Student: The target is a bacterial DUF4258 domain-containing protein, with this sequence: MIKPDENLVPDWDEDNISHIAKHGLTPEQVEEVYYSEGPFPILAVKEKKKYIKSAEYRYRLWGTHASGTCIEVIVASYPHYGVWRCVTAFPMSNTTQKAYFKRVRK

The starting design is an 88-residue minibinder: DKIIKRIINKFDRIEPILEGKNTPSSIKRIKRYLRFILRIISDDDDDDDDKEYMEYYLEAIKKIIKLFKKMGDASFDEIIEILEEVLQ

This is the structural model for those sequences.
């Protein structure tokens, strides 16, 4: 089980900000999930990736932002550069939300 | 060192004002960016391996400065100016 590195800072640019805005989300809301500022614990599922040509790895992060909306964040982590990047983020489907709460409320 | 102390002093003075005008989440966000910047400024002598990493860190700092400017709060102006001098 992986845990987001709280010492990394987000790398926001025009592209990823506009991308999540299509889903009604802001950088602040995504950061609230990454840093576990919502009412429920975050869950991360590490995707297996080869790092042969980059320091990057990706994982799915499930959590809630501070006001309690459940969102999924696709994180690309660049620990050698001290940053993480939000590849995309969107509100959880009802199915994903049920799976999330089943895991955090055990 | 000298520049680091100036940045810390400026943030300490504006933090109460920000807490009165911003949500706790926004304050935490700003503090994370400032701590990252302070780490980069203070920690640049630990790793000589690759100039590429330093250039990446400087670009990240530039993006953070742009984010502070977009927030539009005049209390950030002095901090932004100091950070821009550091990037020289």
């Amino acid at each position: 089980m992986i845990k987001p590195d709280e010492n990394l800072v987000p790398d926001w640019d025009e592209d990823n900000i506009s991308h999540i805005a299509k889903h009604g989300l802001t950088p602040e809301q995504v950061e609230e999930v990454y840093y576990s500022e919502g009412p429920f614990p975050i869950l991360a599922v590490k995707e297996k990736k080869k790092y042969i040509k980059s320091a990057e790895y990706r994982y799915r992060l499930w959590g809630t932002h501070a006001s309690g909306t459940c969102i999924e964040v696709i994180v690309a982590s660049y620990p050698h550069y001290g940053v993480w990047r939000c590849v995309t983020a969107f509100p959880m489907s009802n199915t994903t939300q049920k799976a999330y709460f089943k895991r955090v409320r055990k | 060192d000298k520049i680091i102390k100036r940045i810390i002093n400026k943030f300490d003075r504006i933090e109460p004002i920000l807490e009165g005008k911003n949500t706790p989440s926004s304050i935490k966000r700003i503090k994370r960016y400032l701590r990252f910047i302070l780490r980069i400024i203070s920690d640049d002598d630990d790793d000589d391996d690759d100039k590429e990493y330093m250039e990446y860190y400087l670009e990240a700092i530039k993006k953070i400065i742009k984010l502070f400017k977009k927030m539009g709060d005049a209390s950030f102006d002095e901090i932004i100016e100091i950070l821009e001098e550091v990037l020289q």

How does it sit on the target?

Tutor: It has no reliably predicted position there. Every structure and outcome we discuss is computed rather than measured. Each variant is compared with the parent sequence, meaning the best design so far.

Student: Is Y33P+F36E+A60L bad news for predicted binding?

Tutor: Yes, it's bad news, and we keep the parent. The binder's helix 2 trades two aromatic residues for a helix-breaking proline and an acid, while helix 3 gains a leucine. Neither design settles on the target, so contacts cannot explain the drop.

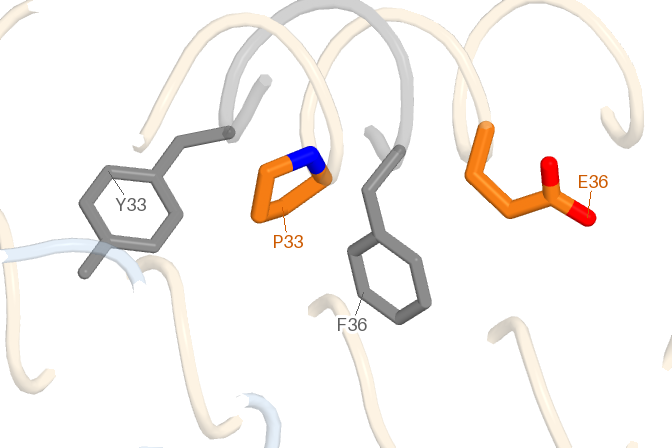
Y33P+F36E, with the old binder laid onto the new pose and no target residue close enough to draw; close-ups show old side chains gray, new ones orange and target residues blue. Only one of the repeated predictions is pictured each time, with dashes for its possible hydrogen bonds; only those that persist from model to model count as bonds in the text.

Student: Is Y33L+I41L+L58E predicted to be beneficial, detrimental or neutral?

Tutor: Detrimental, so it is dropped. Helix 2 again loses the Tyr33 ring, alongside a conservative swap at 41, and helix 3 exchanges a hydrophobic residue for a charged one. The placement stays uncertain, and no single substitution can be blamed.

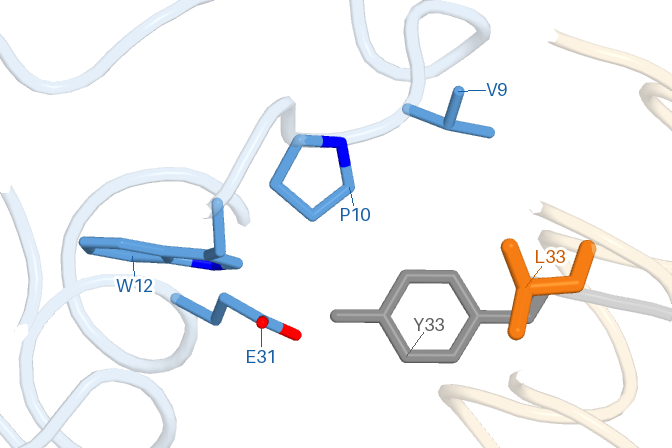
Y33L, with target Val9, Pro10, Trp12 and Glu31.

Student: How does predicted affinity change with F36S+R39Y+K63M?

Tutor: It falls, and the parent stays. Serine removes most of the hydrophobic bulk at binder position 36, and helices 2 and 3 each lose a positive charge. There is still no dependable interface to interpret.

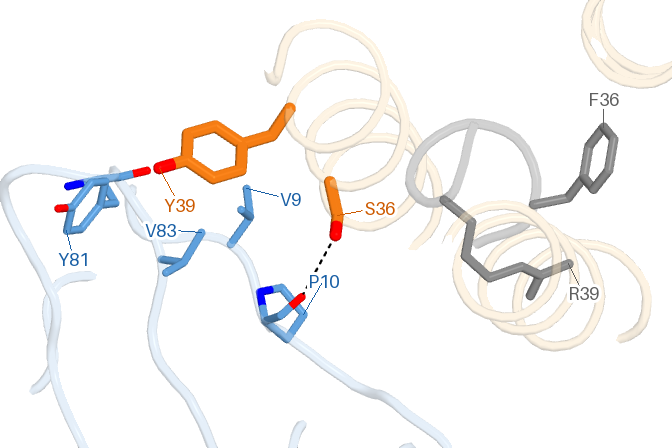
F36S+R39Y, with the old binder laid onto the new pose, and target Val9, Pro10, Tyr81 and Val83.

Student: Will F36M alone let the binder engage more strongly?

Tutor: No, less strongly in the prediction, so Phe36 stays. Methionine is hydrophobic but flexible, which suggests that the rigid ring has value. That is tentative, since neither design docks convincingly.

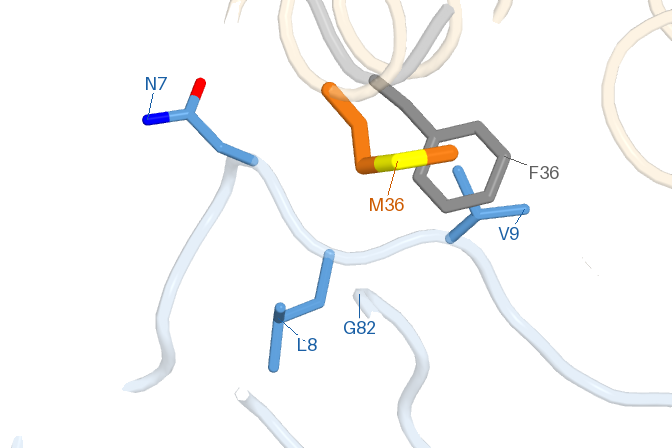
F36M, with the old binder laid onto the new pose, and target Asn7, Leu8, Val9 and Gly82.

Student: True or false: Y53K would favor binding over the parent sequence.

Tutor: True, as modelled, and it is carried forward. A credible pose appears, with Lys53 on the binder's helix 3 lying against target Tyr81. Lysine's long carbon chain can rest on a ring while its charged tip stays in water, which may suit this spot better than tyrosine.

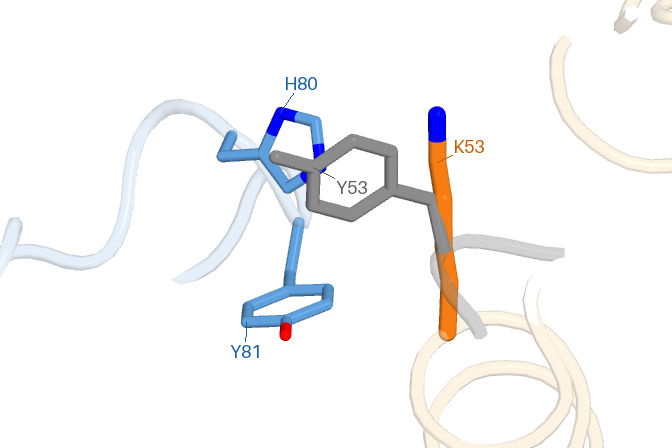
Y53K, with target His80 and Tyr81.

Student: Does Y33H+D50N+Y57K retain, exceed or fall short of the new parent's predicted binding?

Tutor: It falls short and is discarded. In the parent, binder Tyr33 covers Val9 and Pro10 in a target loop, the binder's loop residue Asp50 grazes target His80, and Tyr57 on helix 3 has no lasting contact. The variant's placement becomes uncertain. The smaller, more polar histidine may cover that hydrophobic patch poorly, though the other substitutions could also be responsible.

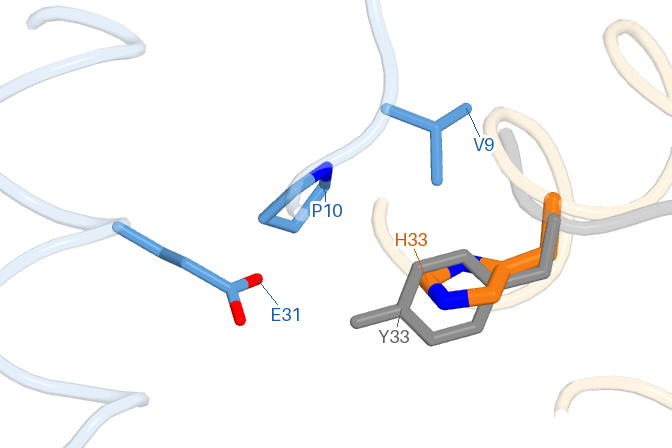
Y33H, with target Val9, Pro10 and Glu31.

Student: Is E59R bad news for the binder?

Tutor: No, the prediction is good news, and it joins the parent. Glu59, on helix 3, has no steady partner. Arg59 forms a salt bridge with target Asp11 and leans against Asp13. Offering that acidic loop a positive charge plausibly outweighs the repulsion from target Arg85 nearby.

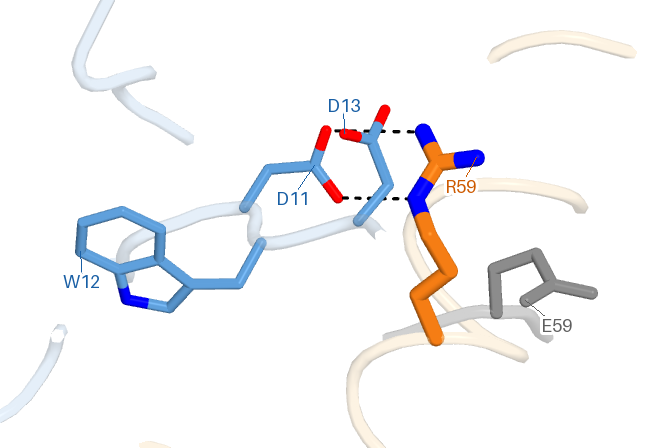
E59R, with the old binder laid onto the new pose, and target Asp11, Trp12 and Asp13.

Student: Which label fits S26K+R32L+F36Y: beneficial, detrimental or neutral?

Tutor: Detrimental, by a large predicted margin, so we keep the parent. All three lie on the binder's helix 2. Ser26 only brushes target Glu28, but Arg32 lies along target Tyr35 and pairs with Glu37, while Phe36 nestles against target Val9, Gly82 and Val83. The variant has no trustworthy pose. Leucine cannot make the salt bridge, and tyrosine brings a hydroxyl to a nonpolar patch; either could be costly.

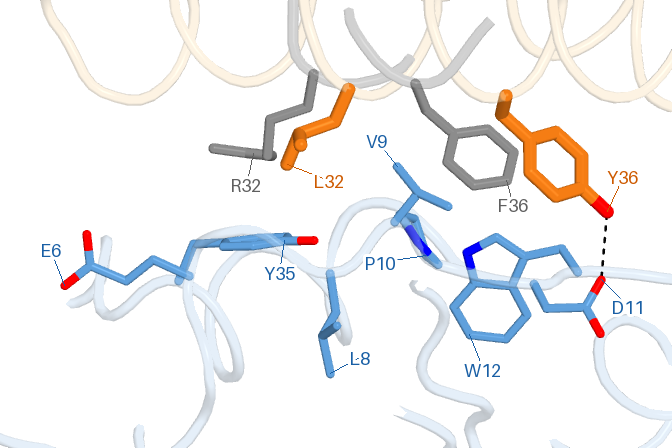
R32L+F36Y, with target residues including Val9, Pro10 and Tyr35.

Student: What does S42E do to predicted affinity?

Tutor: It holds about steady, and the parent is unchanged. Neither serine nor glutamate at this helix 2 position keeps contact with the target, which probably explains why the charge is tolerated.

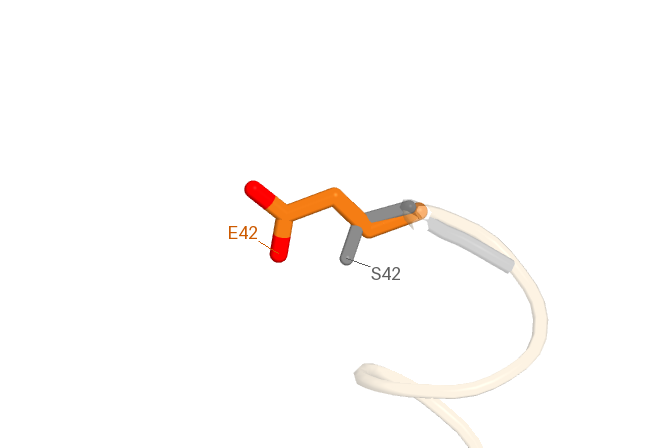
S42E, with no target residue close enough to draw.

Student: Will D1S+S26T+R35K make the binder engage more strongly?

Tutor: Yes, more strongly as computed, and all three are kept. Binder position 1 stays clear of the target. On helix 2, Thr26 gives up serine's faint contact with target Glu28, while Lys35 just reaches target Asn7, where arginine had no steady contact. Such marginal changes don't explain the gain.

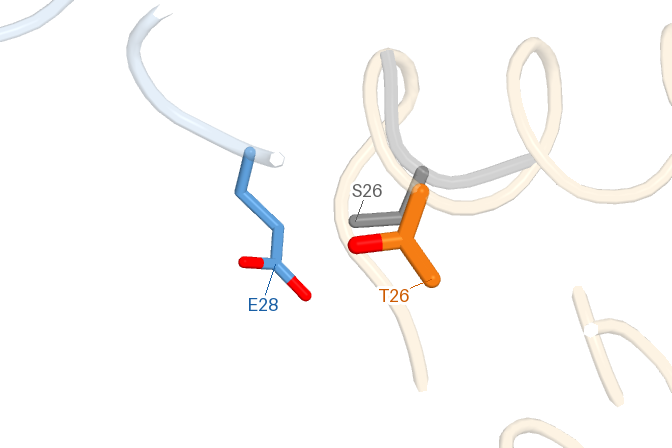
S26T, with target Glu28.

Student: True or false: Y56L would favor binding.

Tutor: False; it is predicted to disfavor binding greatly, and Tyr56 stays. From the binder's helix 3, tyrosine rests against target Asp11, Tyr81 and Val83. Leucine touches the same residues, but binder Asp50 loses its contact with Tyr81. I infer that a broad, flat ring fills this site and supports the neighboring contacts better than a branched chain. Having the same partners need not mean fitting them equally well.

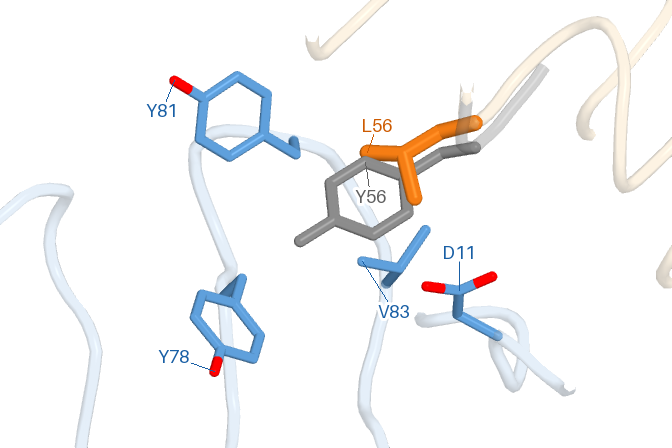
Y56L, with target Asp11, Tyr78, Tyr81 and Val83.

Student: Does R29V+E52D+Y56F retain, exceed or fall short of the parent's binding?

Tutor: It falls short in the prediction and is set aside. Arg29, on the binder's helix 2, lies across Glu28 and Glu31 of a target helix and forms a salt bridge with Glu31; valine hardly reaches Glu31. On helix 3, the shorter Asp52 still touches target Tyr81 but lacks glutamate's hydrogen bond to it. Phe56 keeps tyrosine's partners. The lost salt bridge is a plausible cause, though the effects are not separated.

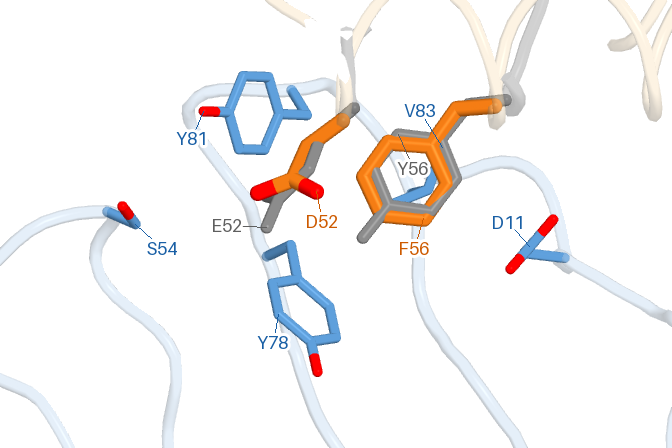
E52D+Y56F, with target residues including Asp11, Tyr81 and Val83.

Student: Is E52K bad news for binding?

Tutor: No, neither good nor bad as modelled, so Glu52 stays. Lysine also gives up the hydrogen bond to target Tyr81 while still lying against it. That bond therefore seems dispensable, at least with a long side chain here, and the previous variant's drop more likely has another source.

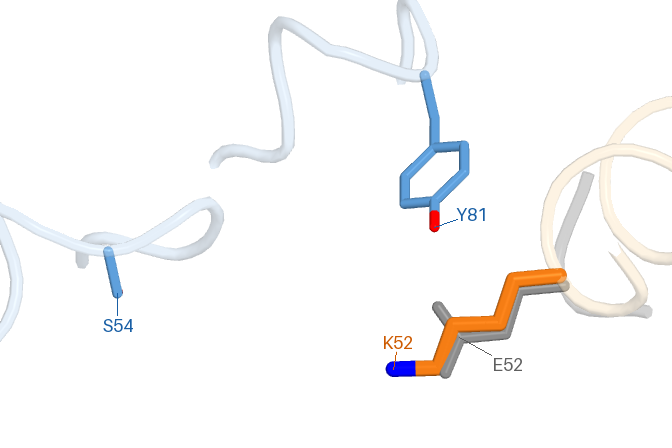
E52K, with target Ser54 and Tyr81.

Student: Would you label S25V+F36W+K63A beneficial, detrimental or neutral?

Tutor: Strongly detrimental in the prediction, and it is not kept. The binder no longer finds a definite position. Valine lacks the hydroxyl that lets binder Ser25, on helix 2, hydrogen-bond to target Glu37. Tryptophan may be too bulky for Phe36's place beside target Val9, Gly82 and Val83. Binder Lys63 has no steady contact to lose, so I suspect the first two without being able to choose between them.

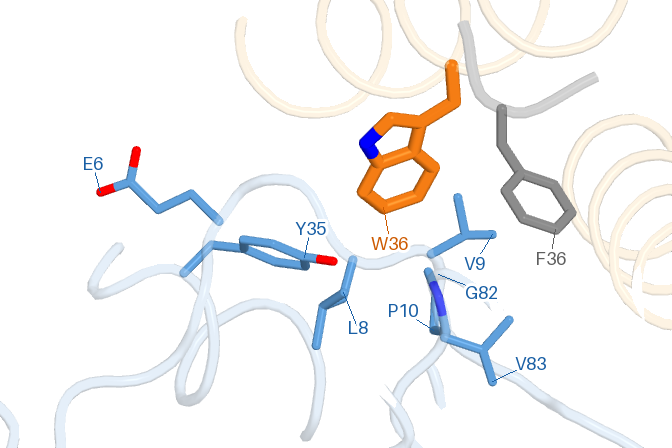
F36W, with target residues including Val9, Gly82 and Val83.

Student: Describe the change in predicted affinity with K5N+K28R+V86L.

Tutor: It rises, and this becomes the parent sequence. Binder positions 5 and 86, on helices 1 and 4, make no steady target contact before or after. On helix 2, Lys28 only skims target Glu37, whereas Arg28 forms a salt bridge with it. Arginine's longer reach and broad charged head offer the likeliest explanation, although K28R is not tested alone.

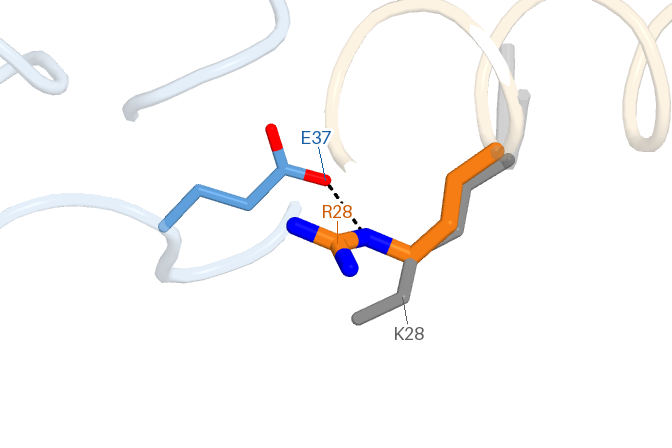
K28R, with target Glu37.

Student: Will N22P let the binder engage more strongly?

Tutor: No, it is expected to engage less strongly, so Asn22 stays. This binder loop position has no lasting target contact in either design, so contacts give no explanation. Proline might constrain the loop leading into helix 2 unfavorably.

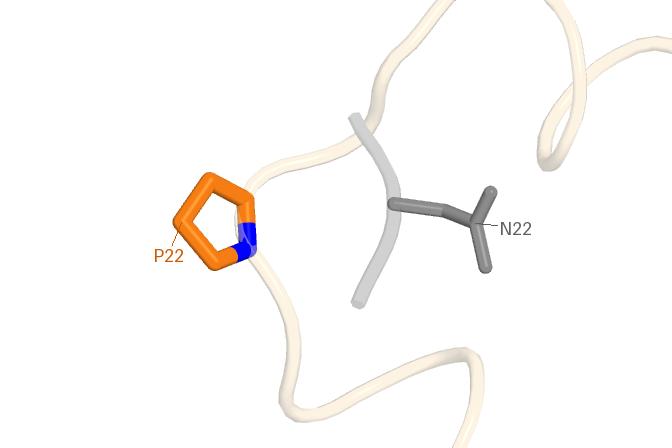
N22P, with the old binder laid onto the new pose and no target residue close enough to draw.

Student: Which design is best overall?

Tutor: The one carrying D1S+K5N+S26T+K28R+R35K+Y53K+E59R+V86L. It is predicted to bind far better than the start, with a confidently modelled interface. Its sequence is: SKIINRIINKFDRIEPILEGKNTPSTIRRIKRYLKFILRIISDDDDDDDDKEKMEYYLRAIKKIIKLFKKMGDASFDEIIEILEELLQ

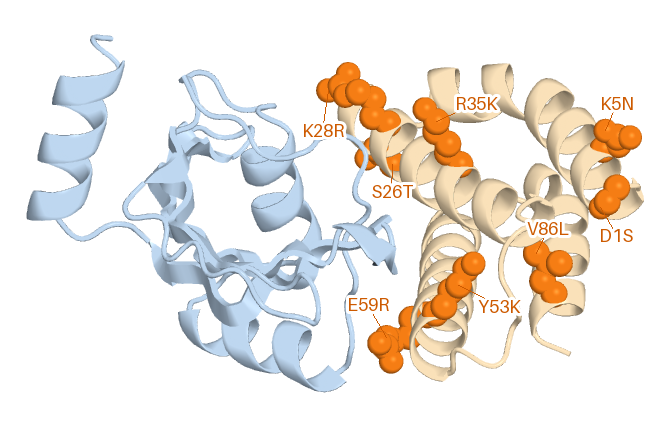
The whole final complex, with the target pale blue, the binder pale orange and side chains that differ from the start as orange spheres.

Student: What does this target want from a binder?

Tutor: The predictions favor aromatic side chains on its hydrophobic patch, presented by binder helices 2 and 3. Binder Tyr33 covers target Val9 and Pro10 and hydrogen-bonds to Glu31, Phe36 meets Val9 and Val83, and Tyr56 meets Asp11, Tyr81 and Val83.

Around these, they favor arginines facing the target's acids: binder Arg28 and Arg32 with Glu37, Arg29 with Glu31, and Arg59 with Asp11. Binder Ser25 adds a hydroxyl for Glu37. Target Tyr81 is met by binder Asp50, Glu52 and Lys53, with lysine preferred to tyrosine at 53 and either glutamate or lysine acceptable at 52.

The clearest things to avoid in the binder are leucine at 56, methionine at 36, glutamate at 59 and proline at 22. Every other replacement of Tyr33, Phe36, Ser25, Arg29 or Arg32 also comes with weaker predicted binding, but always alongside further substitutions, so those warnings are less certain.